User: The target is the quinol monooxygenase YgiN: MHVMIRSKVGAEHVERSLELLREVYAELDRVRPERLRYASYQLDDKVTFVAFAEMDGPEVLRPLEAFQRYRAALDEFCEDPPELTMLDEVGSYGFR

The starting nanobody, numbered sequentially like the target: DVQLVESGGGLVQPGGSLRLSCAASESISGSGLMAWYRQGPGEQRELVAVISGTGAPSYADSVKGRFTISRDNAKNMVYLLMSNLRPEDTAVYYCNRLFGGPWGQGTQVTVSS

In silico complex, binder last:
């Protein structure tokens, strides 16, 4: 499955969101789960984050403790809940 | 984490309909992404449908056009309306947060003639 996740955090939460995301990527680099590709981007407004994920299912993310801390923090940091969009991949280049 | 209790399963003939309910012990309005999963006999649990906090749905290809996910944040409920049921939809159905939280006991759906 391919998903895009869009999150908008309060400006006062941006630094903490970045810290939590760095912990997620440190965990991913250590655990190296199979069949997961994951990328996160901060938009120019500084408060909006977009992530793209390719995975067989959401179960690959459940055991990741840093990911769970980040996901739970977004419940507090976002006034509107994060938006998920299911994607059909048309192509990719250079994402490795 | 929020306790989630699934209900509304049962035995139904092929082509039939069921509405599953998921009751949350606490408010889910700030919980973000909620989902229905299912686990068939001898299978792994698989994602069926997702709903955002604003009510935007997404579906697995196997259920598109047949299943409808909805939520009622005021009642702390998530629903799955299943139509045109097939034998391969036979499973224990679970609701949960999309990427986390403890599993409930689920509700059994059996599609058999």

Advisor: Every structure and binding outcome here is computed, not measured.

User: What does G101K do in the binder's CDR3?

Advisor: It is predicted to be harmless, with no real gain, so the starting design remains the template. Gly101's backbone hydrogen bond to the target's Arg62 gives way to simple contact from Lys101. The binder's Phe99 picks up a backbone bond to that arginine, perhaps compensating.

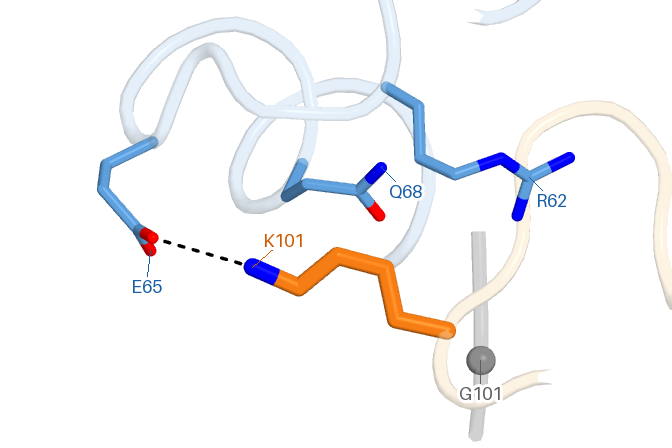
G101K near the target's Arg62, Glu65 and Gln68, with old side chains gray, new ones orange and target residues blue. Here and below, any dashes link polar atoms that lie close in one sampled model; the text counts only contacts that most of the models share.

User: And N96E with F99I, in the same loop?

Advisor: This is a far poorer predicted binder, with no reliable pose. Asn96 only grazes the target's Arg62, but Phe99 fills a hydrophobic patch including Ile5, Met55, Leu61 and Phe67. Isoleucine may fit there badly, or the new charge may be responsible.

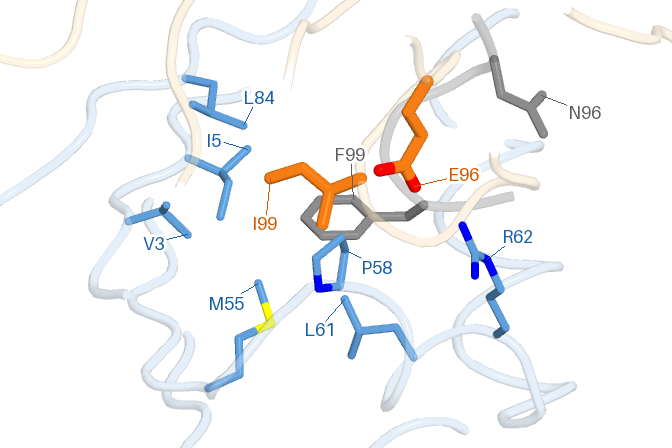
F99I and N96E with the target's Met55, Leu61 and Arg62.

User: How about G30R and G32A in CDR1?

Advisor: They are predicted to boost binding and enter the template. Both glycines brush the target's Asp75; afterward Ala32 still does, while Arg30 skims Pro81. The binder's Ser52 gains contact with the target's Glu83. Such light contacts explain little, though replacing flexible glycines may steady the loop.

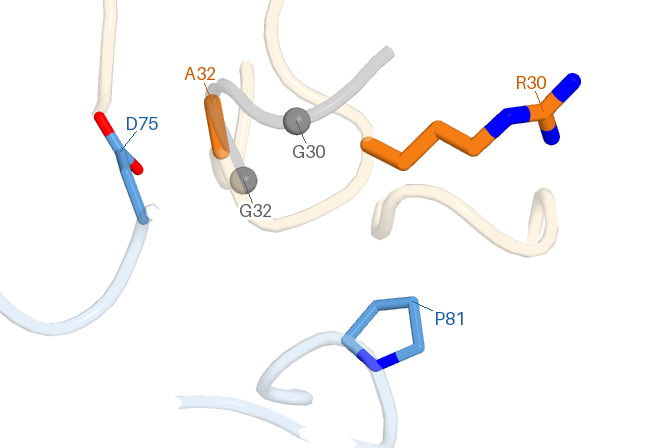
G30R and G32A beside the target's Asp75 and Pro81.

User: What about S29R and L33W, also in CDR1?

Advisor: Together they are expected to reduce affinity sharply. Arg29 loses serine's faint contact with the target's Asp75. Trp33 keeps leucine's contacts with the target's Pro82, Glu83 and Leu84, adding a hydrogen bond to Pro82's backbone. However, the binder's Val50, Ser52 and Ser58 lose contacts along that strand, suggesting the bulky ring displaces CDR2.

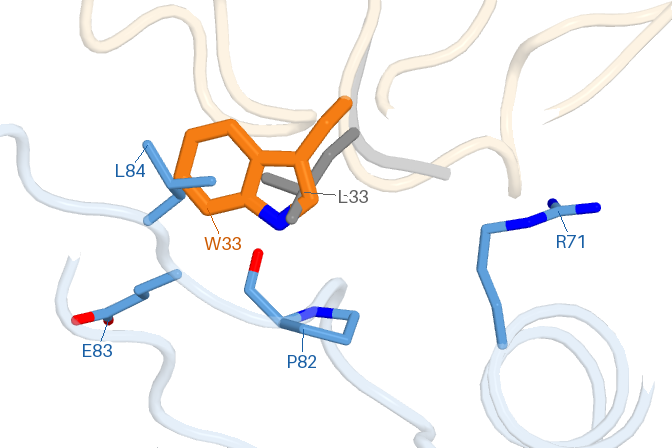
L33W with the target's Arg71, Pro82, Glu83 and Leu84.

User: And A32H with S58L, in CDR2?

Advisor: The variant is predicted to bind worse. His32 loses alanine's light touch on the target's Asp75. Ser58 lies against the target's Leu84 and Thr85 and hydrogen-bonds to Met86's backbone, whereas Leu58, lacking a hydroxyl, merely rests on Met86. That lost bond may matter.

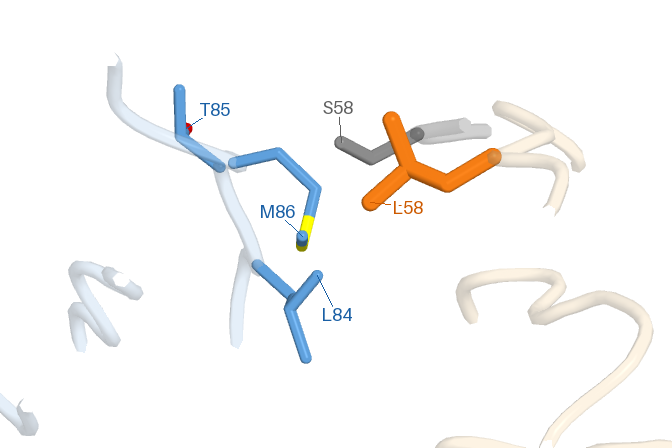
S58L beside the target's Leu84, Thr85 and Met86.

User: What happens with L33I and F99H?

Advisor: The pair is expected to enhance affinity, and the template takes both. Ile33 retains only the target's Leu84 from leucine's contacts. His99 gives up much of phenylalanine's hydrophobic patch, but keeps Phe67 and the backbone bond to Gln68, and hydrogen-bonds to the target's Arg71. Elsewhere, the binder's Arg30 bonds to the backbone of Asp75 and Cys78, and its Asp1 forms a salt bridge with Arg62. Neither swap can take sole credit.

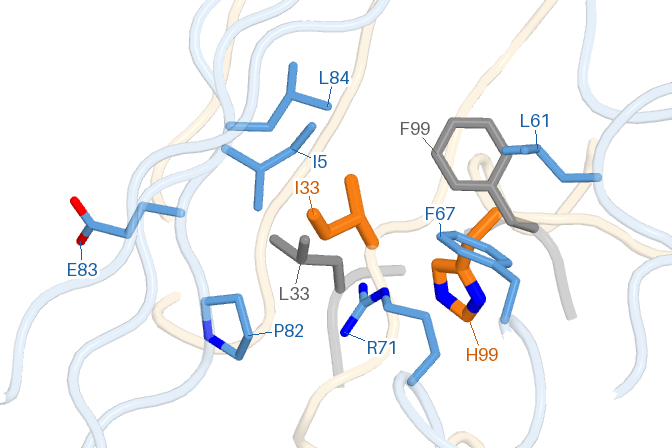
F99H and L33I with the target's Phe67, Arg71 and Leu84.

User: Next, I33R with T54L in CDR2?

Advisor: Predicted binding is far worse, and no dependable pose emerges. In the template, Ile33 meets the target's Leu84 and Thr54 meets Pro81. Putting a charge against hydrophobic Leu84 is a plausible cause, though untested alone.

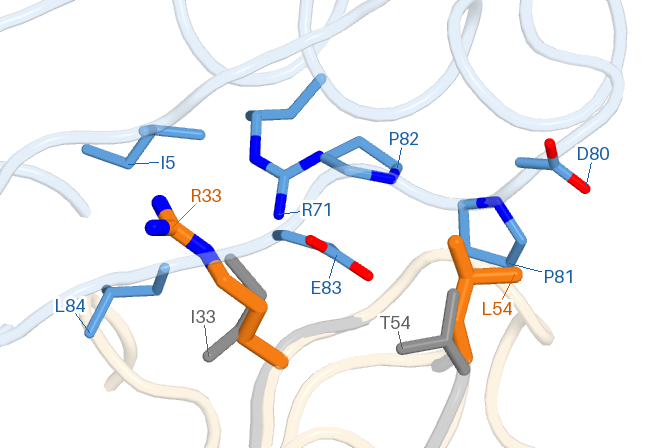
I33R and T54L laid onto the template's pose, near the target's Pro81 and Leu84.

User: What do S31L in CDR1 and N96S do?

Advisor: They are predicted to be very harmful, again leaving the pose uncertain. Ser31 nestles against the target's Leu74, Asp75 and Pro82 and hydrogen-bonds to Asp75. Leucine is larger and lacks the hydroxyl, so it probably fits poorly. Shortening Asn96, which touches the target's Pro58, may contribute.

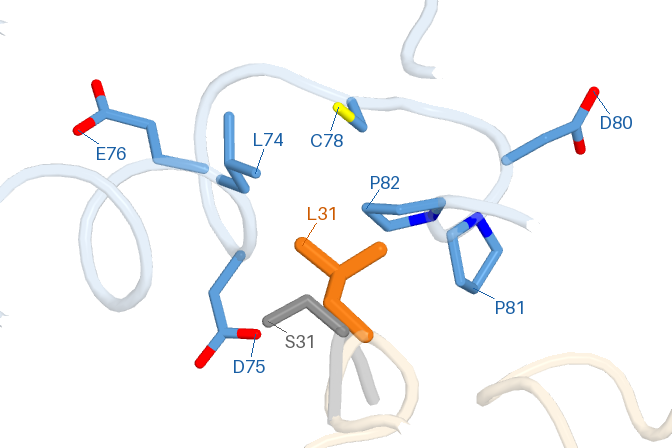
S31L laid onto the template's pose, near the target's Leu74, Asp75 and Pro82.

User: And L98S alone, in CDR3?

Advisor: This is a better predicted binder and becomes the template. Leu98 leans on the target's Met1 and Leu84, while Ser98 only skims Leu84 and its surroundings. The binder's Ile33 gains contact with Pro82, and Ser58 with Thr85. Removing bulk may let these neighbors settle closer.

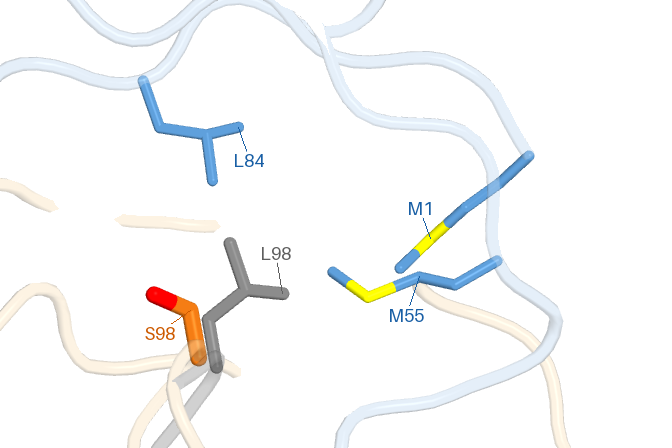
L98S with the target's Met1, Met55 and Leu84.

User: How do I33F and S58I fare?

Advisor: They are predicted to diminish binding greatly. Phe33 keeps the target's Pro82 and Leu84, drops Glu83, and reaches Ile5 and Arg71. Ile58 touches the target's Leu84 and Met86 but lacks serine's hydrogen bond to Met86's backbone. The binder's Asp1 also loses its salt bridge, so the added hydrophobic contact seems to cost polar ones.

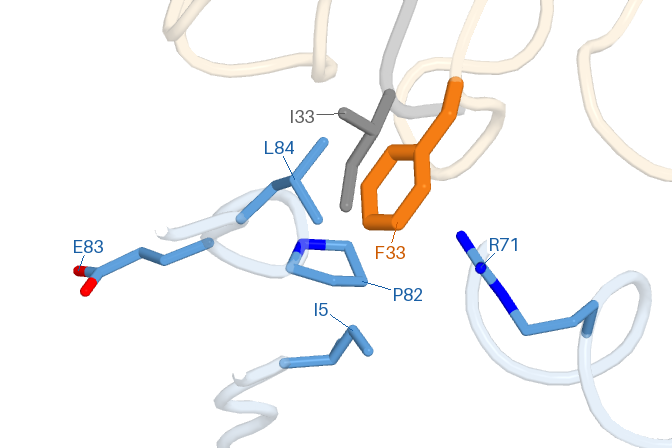
I33F with the target's Ile5, Arg71, Pro82 and Leu84.

User: What about S29Y with G101Q?

Advisor: The result is a much poorer predicted binder. Ser29 hydrogen-bonds to the target's Asp75, while Tyr29 finds no stable contact. Gln101, like glycine, hardly reaches the target's Arg62. The binder's Arg30 loses its bonds to the Asp75 and Cys78 backbone, hinting that tyrosine disturbs CDR1.

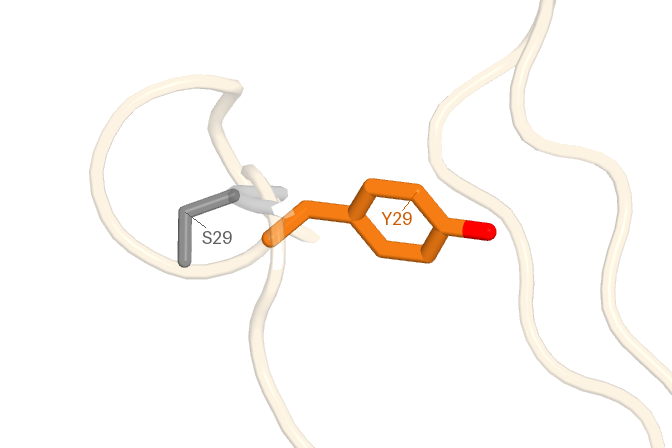
S29Y with the old binder laid onto the new pose and no target residue close enough to draw.

User: And A56Y in CDR2 with H99L?

Advisor: These are expected to reduce affinity substantially. Tyr56 loses alanine's contact with the target's Glu83. Leu99 turns toward the target's Ile5, Met55, Leu61 and Leu84, abandoning histidine's contacts with Phe67, Gln68 and Arg71. Reaching the hydrophobic patch is apparently not enough.

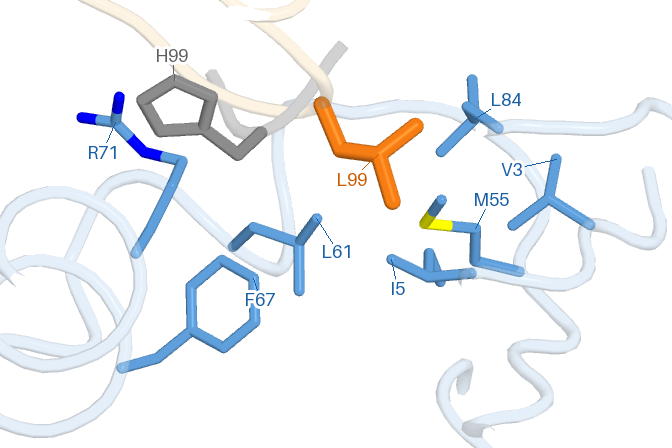
H99L among the target's Ile5, Met55, Leu61, Phe67 and Arg71.

User: What of V50L in CDR2 with H99Y?

Advisor: This variant is predicted to bind far worse. Leu50 keeps valine's contact with the target's Leu84 and adds Met86. Tyr99 preserves histidine's contacts with the target's Phe67, Gln68 and Arg71, and the binder's Ser58 slips off Thr85. Both side chains grow, but the contacts don't explain so large a drop.

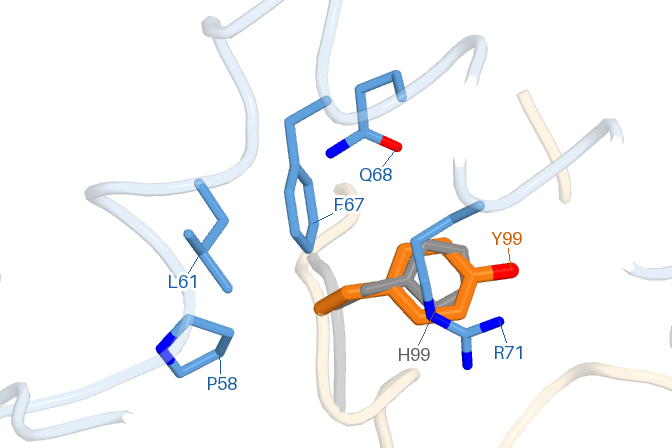
H99Y beside the target's Phe67, Gln68 and Arg71.

User: How about S29G and A56V?

Advisor: They are predicted to be helpful, and both join the template. Gly29 gives up serine's hydrogen bond to the target's Asp75, while Val56 stays against Glu83, as alanine does. The binder's Arg30 gains a backbone bond to Asp75, and Ser31 bonds to Arg71's backbone. Glycine's flexibility may help CDR1 settle, though valine could contribute too.

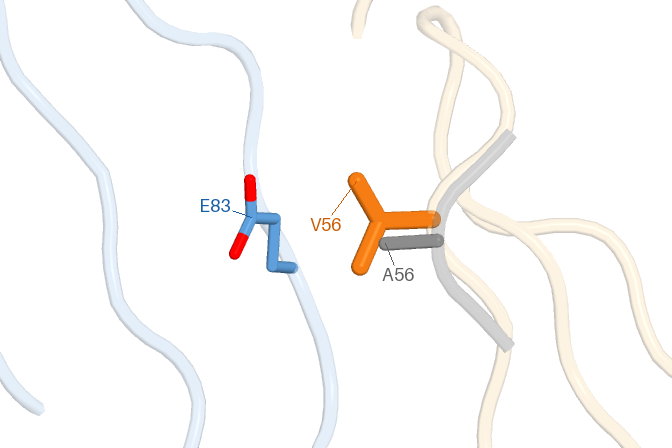
A56V next to the target's Glu83.

User: What does I33F do alongside P102E in CDR3?

Advisor: The combination is predicted to diminish binding severely. Phe33 keeps isoleucine's contacts and again reaches the target's Ile5 and Arg71. Glu102 adds a salt bridge to proline's contact with the target's Arg62. Yet the binder's Ser31 loses its bond to Asp75's backbone. Phenylalanine is suspect in both its pairings, though never isolated.

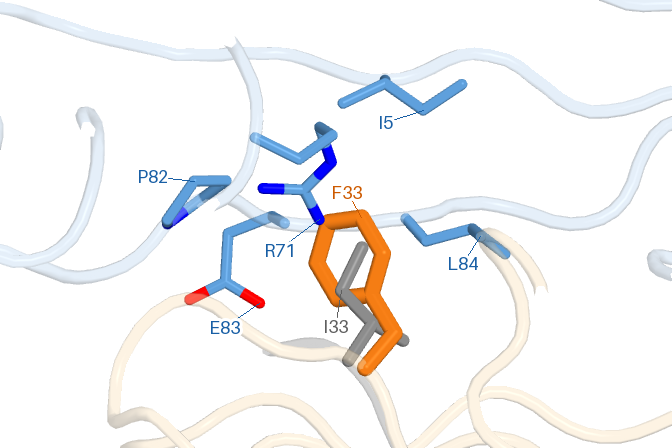
I33F among the target's Ile5, Arg71, Pro82, Glu83 and Leu84.

User: And S31H with S98Y?

Advisor: They are predicted to be strongly harmful. His31 reaches the target's Cys78 and Pro81 but loses serine's hydrogen bonds to Asp75, and the binder's Arg30 loses its own. Tyr98 presses on the target's Val3, Met55 and Leu84, where serine makes little contact. Both positions may be too cramped for rings.

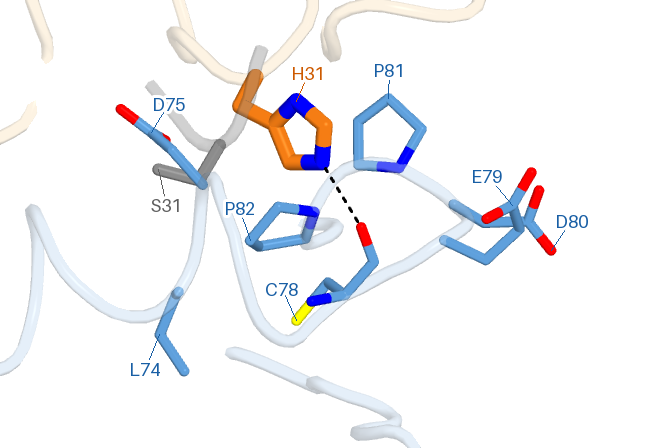
S31H near the target's Leu74, Asp75, Cys78 and Pro81.

User: What about S31Q with Y59H in CDR2?

Advisor: The design is expected to bind much worse. His59, like tyrosine, only brushes the target's Met86. Gln31 bonds to the backbone of the target's Asp75 and Cys78, but loses serine's contact with Leu74 and its bond to Asp75's side chain. The binder's Arg30 also loses its Asp75 bonds. Polarity alone seems unable to replace serine's compact fit.

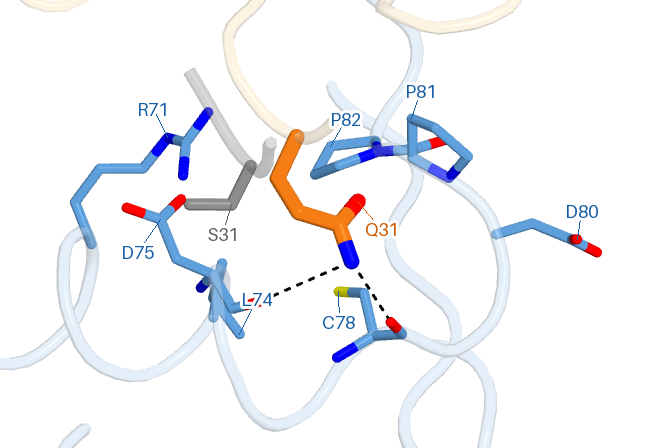
S31Q near the target's Arg71, Leu74, Asp75 and Cys78.

User: And Y59R with S98K?

Advisor: Predicted affinity is greatly reduced, with no trustworthy pose. In the template, Tyr59 lightly touches the target's Met86, and Ser98 sits near Met55, Leu61 and Leu84. A long, charged lysine probably suits those hydrophobic surroundings poorly, though Arg59 may share the blame.

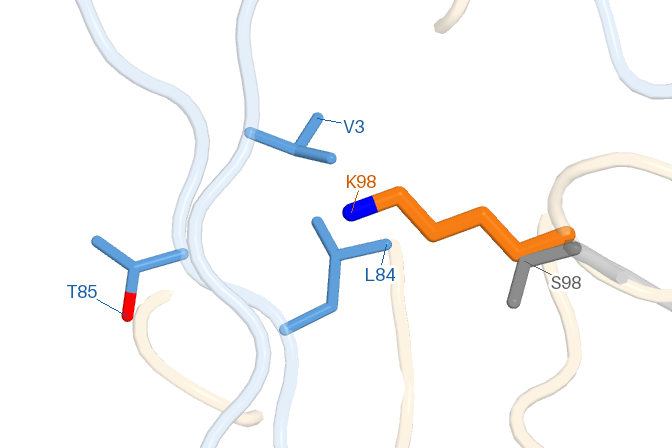
S98K laid onto the template's pose, near the target's Val3, Leu84 and Thr85.

User: Which design is best overall?

Advisor: The template carrying S29G, G30R, G32A, L33I, A56V, L98S and F99H is a far better predicted binder than the start, with a confidently modelled interface.

Its sequence is: DVQLVESGGGLVQPGGSLRLSCAASESIGRSAIMAWYRQGPGEQRELVAVISGTGVPSYADSVKGRFTISRDNAKNMVYLLMSNLRPEDTAVYYCNRSHGGPWGQGTQVTVSS

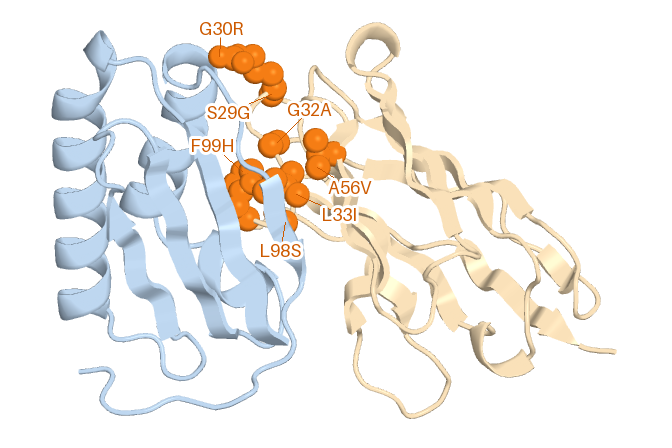
The final complex, with the target pale blue, the binder pale orange and changed side chains as orange spheres.

User: What does this target want from a binder?

Advisor: The predictions favor a close fit of mostly compact side chains. Around the target's Arg71, Asp75 and Cys78, that means hydrogen bonds from the binder's Ser31 and Arg30, flanked by small residues at 29 and 32. Along the target's Pro82 to Met86, they favor modest aliphatic groups at binder positions 33, 50 and 56, with Ser58 bonding to the target's backbone.

In CDR3, they favor His99 against the target's Phe67, Gln68 and Arg71, and a small serine at 98, the only gain traced to a single swap. The framework adds salt bridges from Asp1 and Arg45 to the target's Arg62 and Glu59, while Tyr37 and Trp103 cover Pro58.

The predictions disfavor enlarging binder positions 29, 31 and 98, aromatic or charged groups at 33, and hydrophobic replacements for Ser58. These warnings come mostly from paired swaps, but extra hydrophobic contact repeatedly fails to make up for lost hydrogen bonds.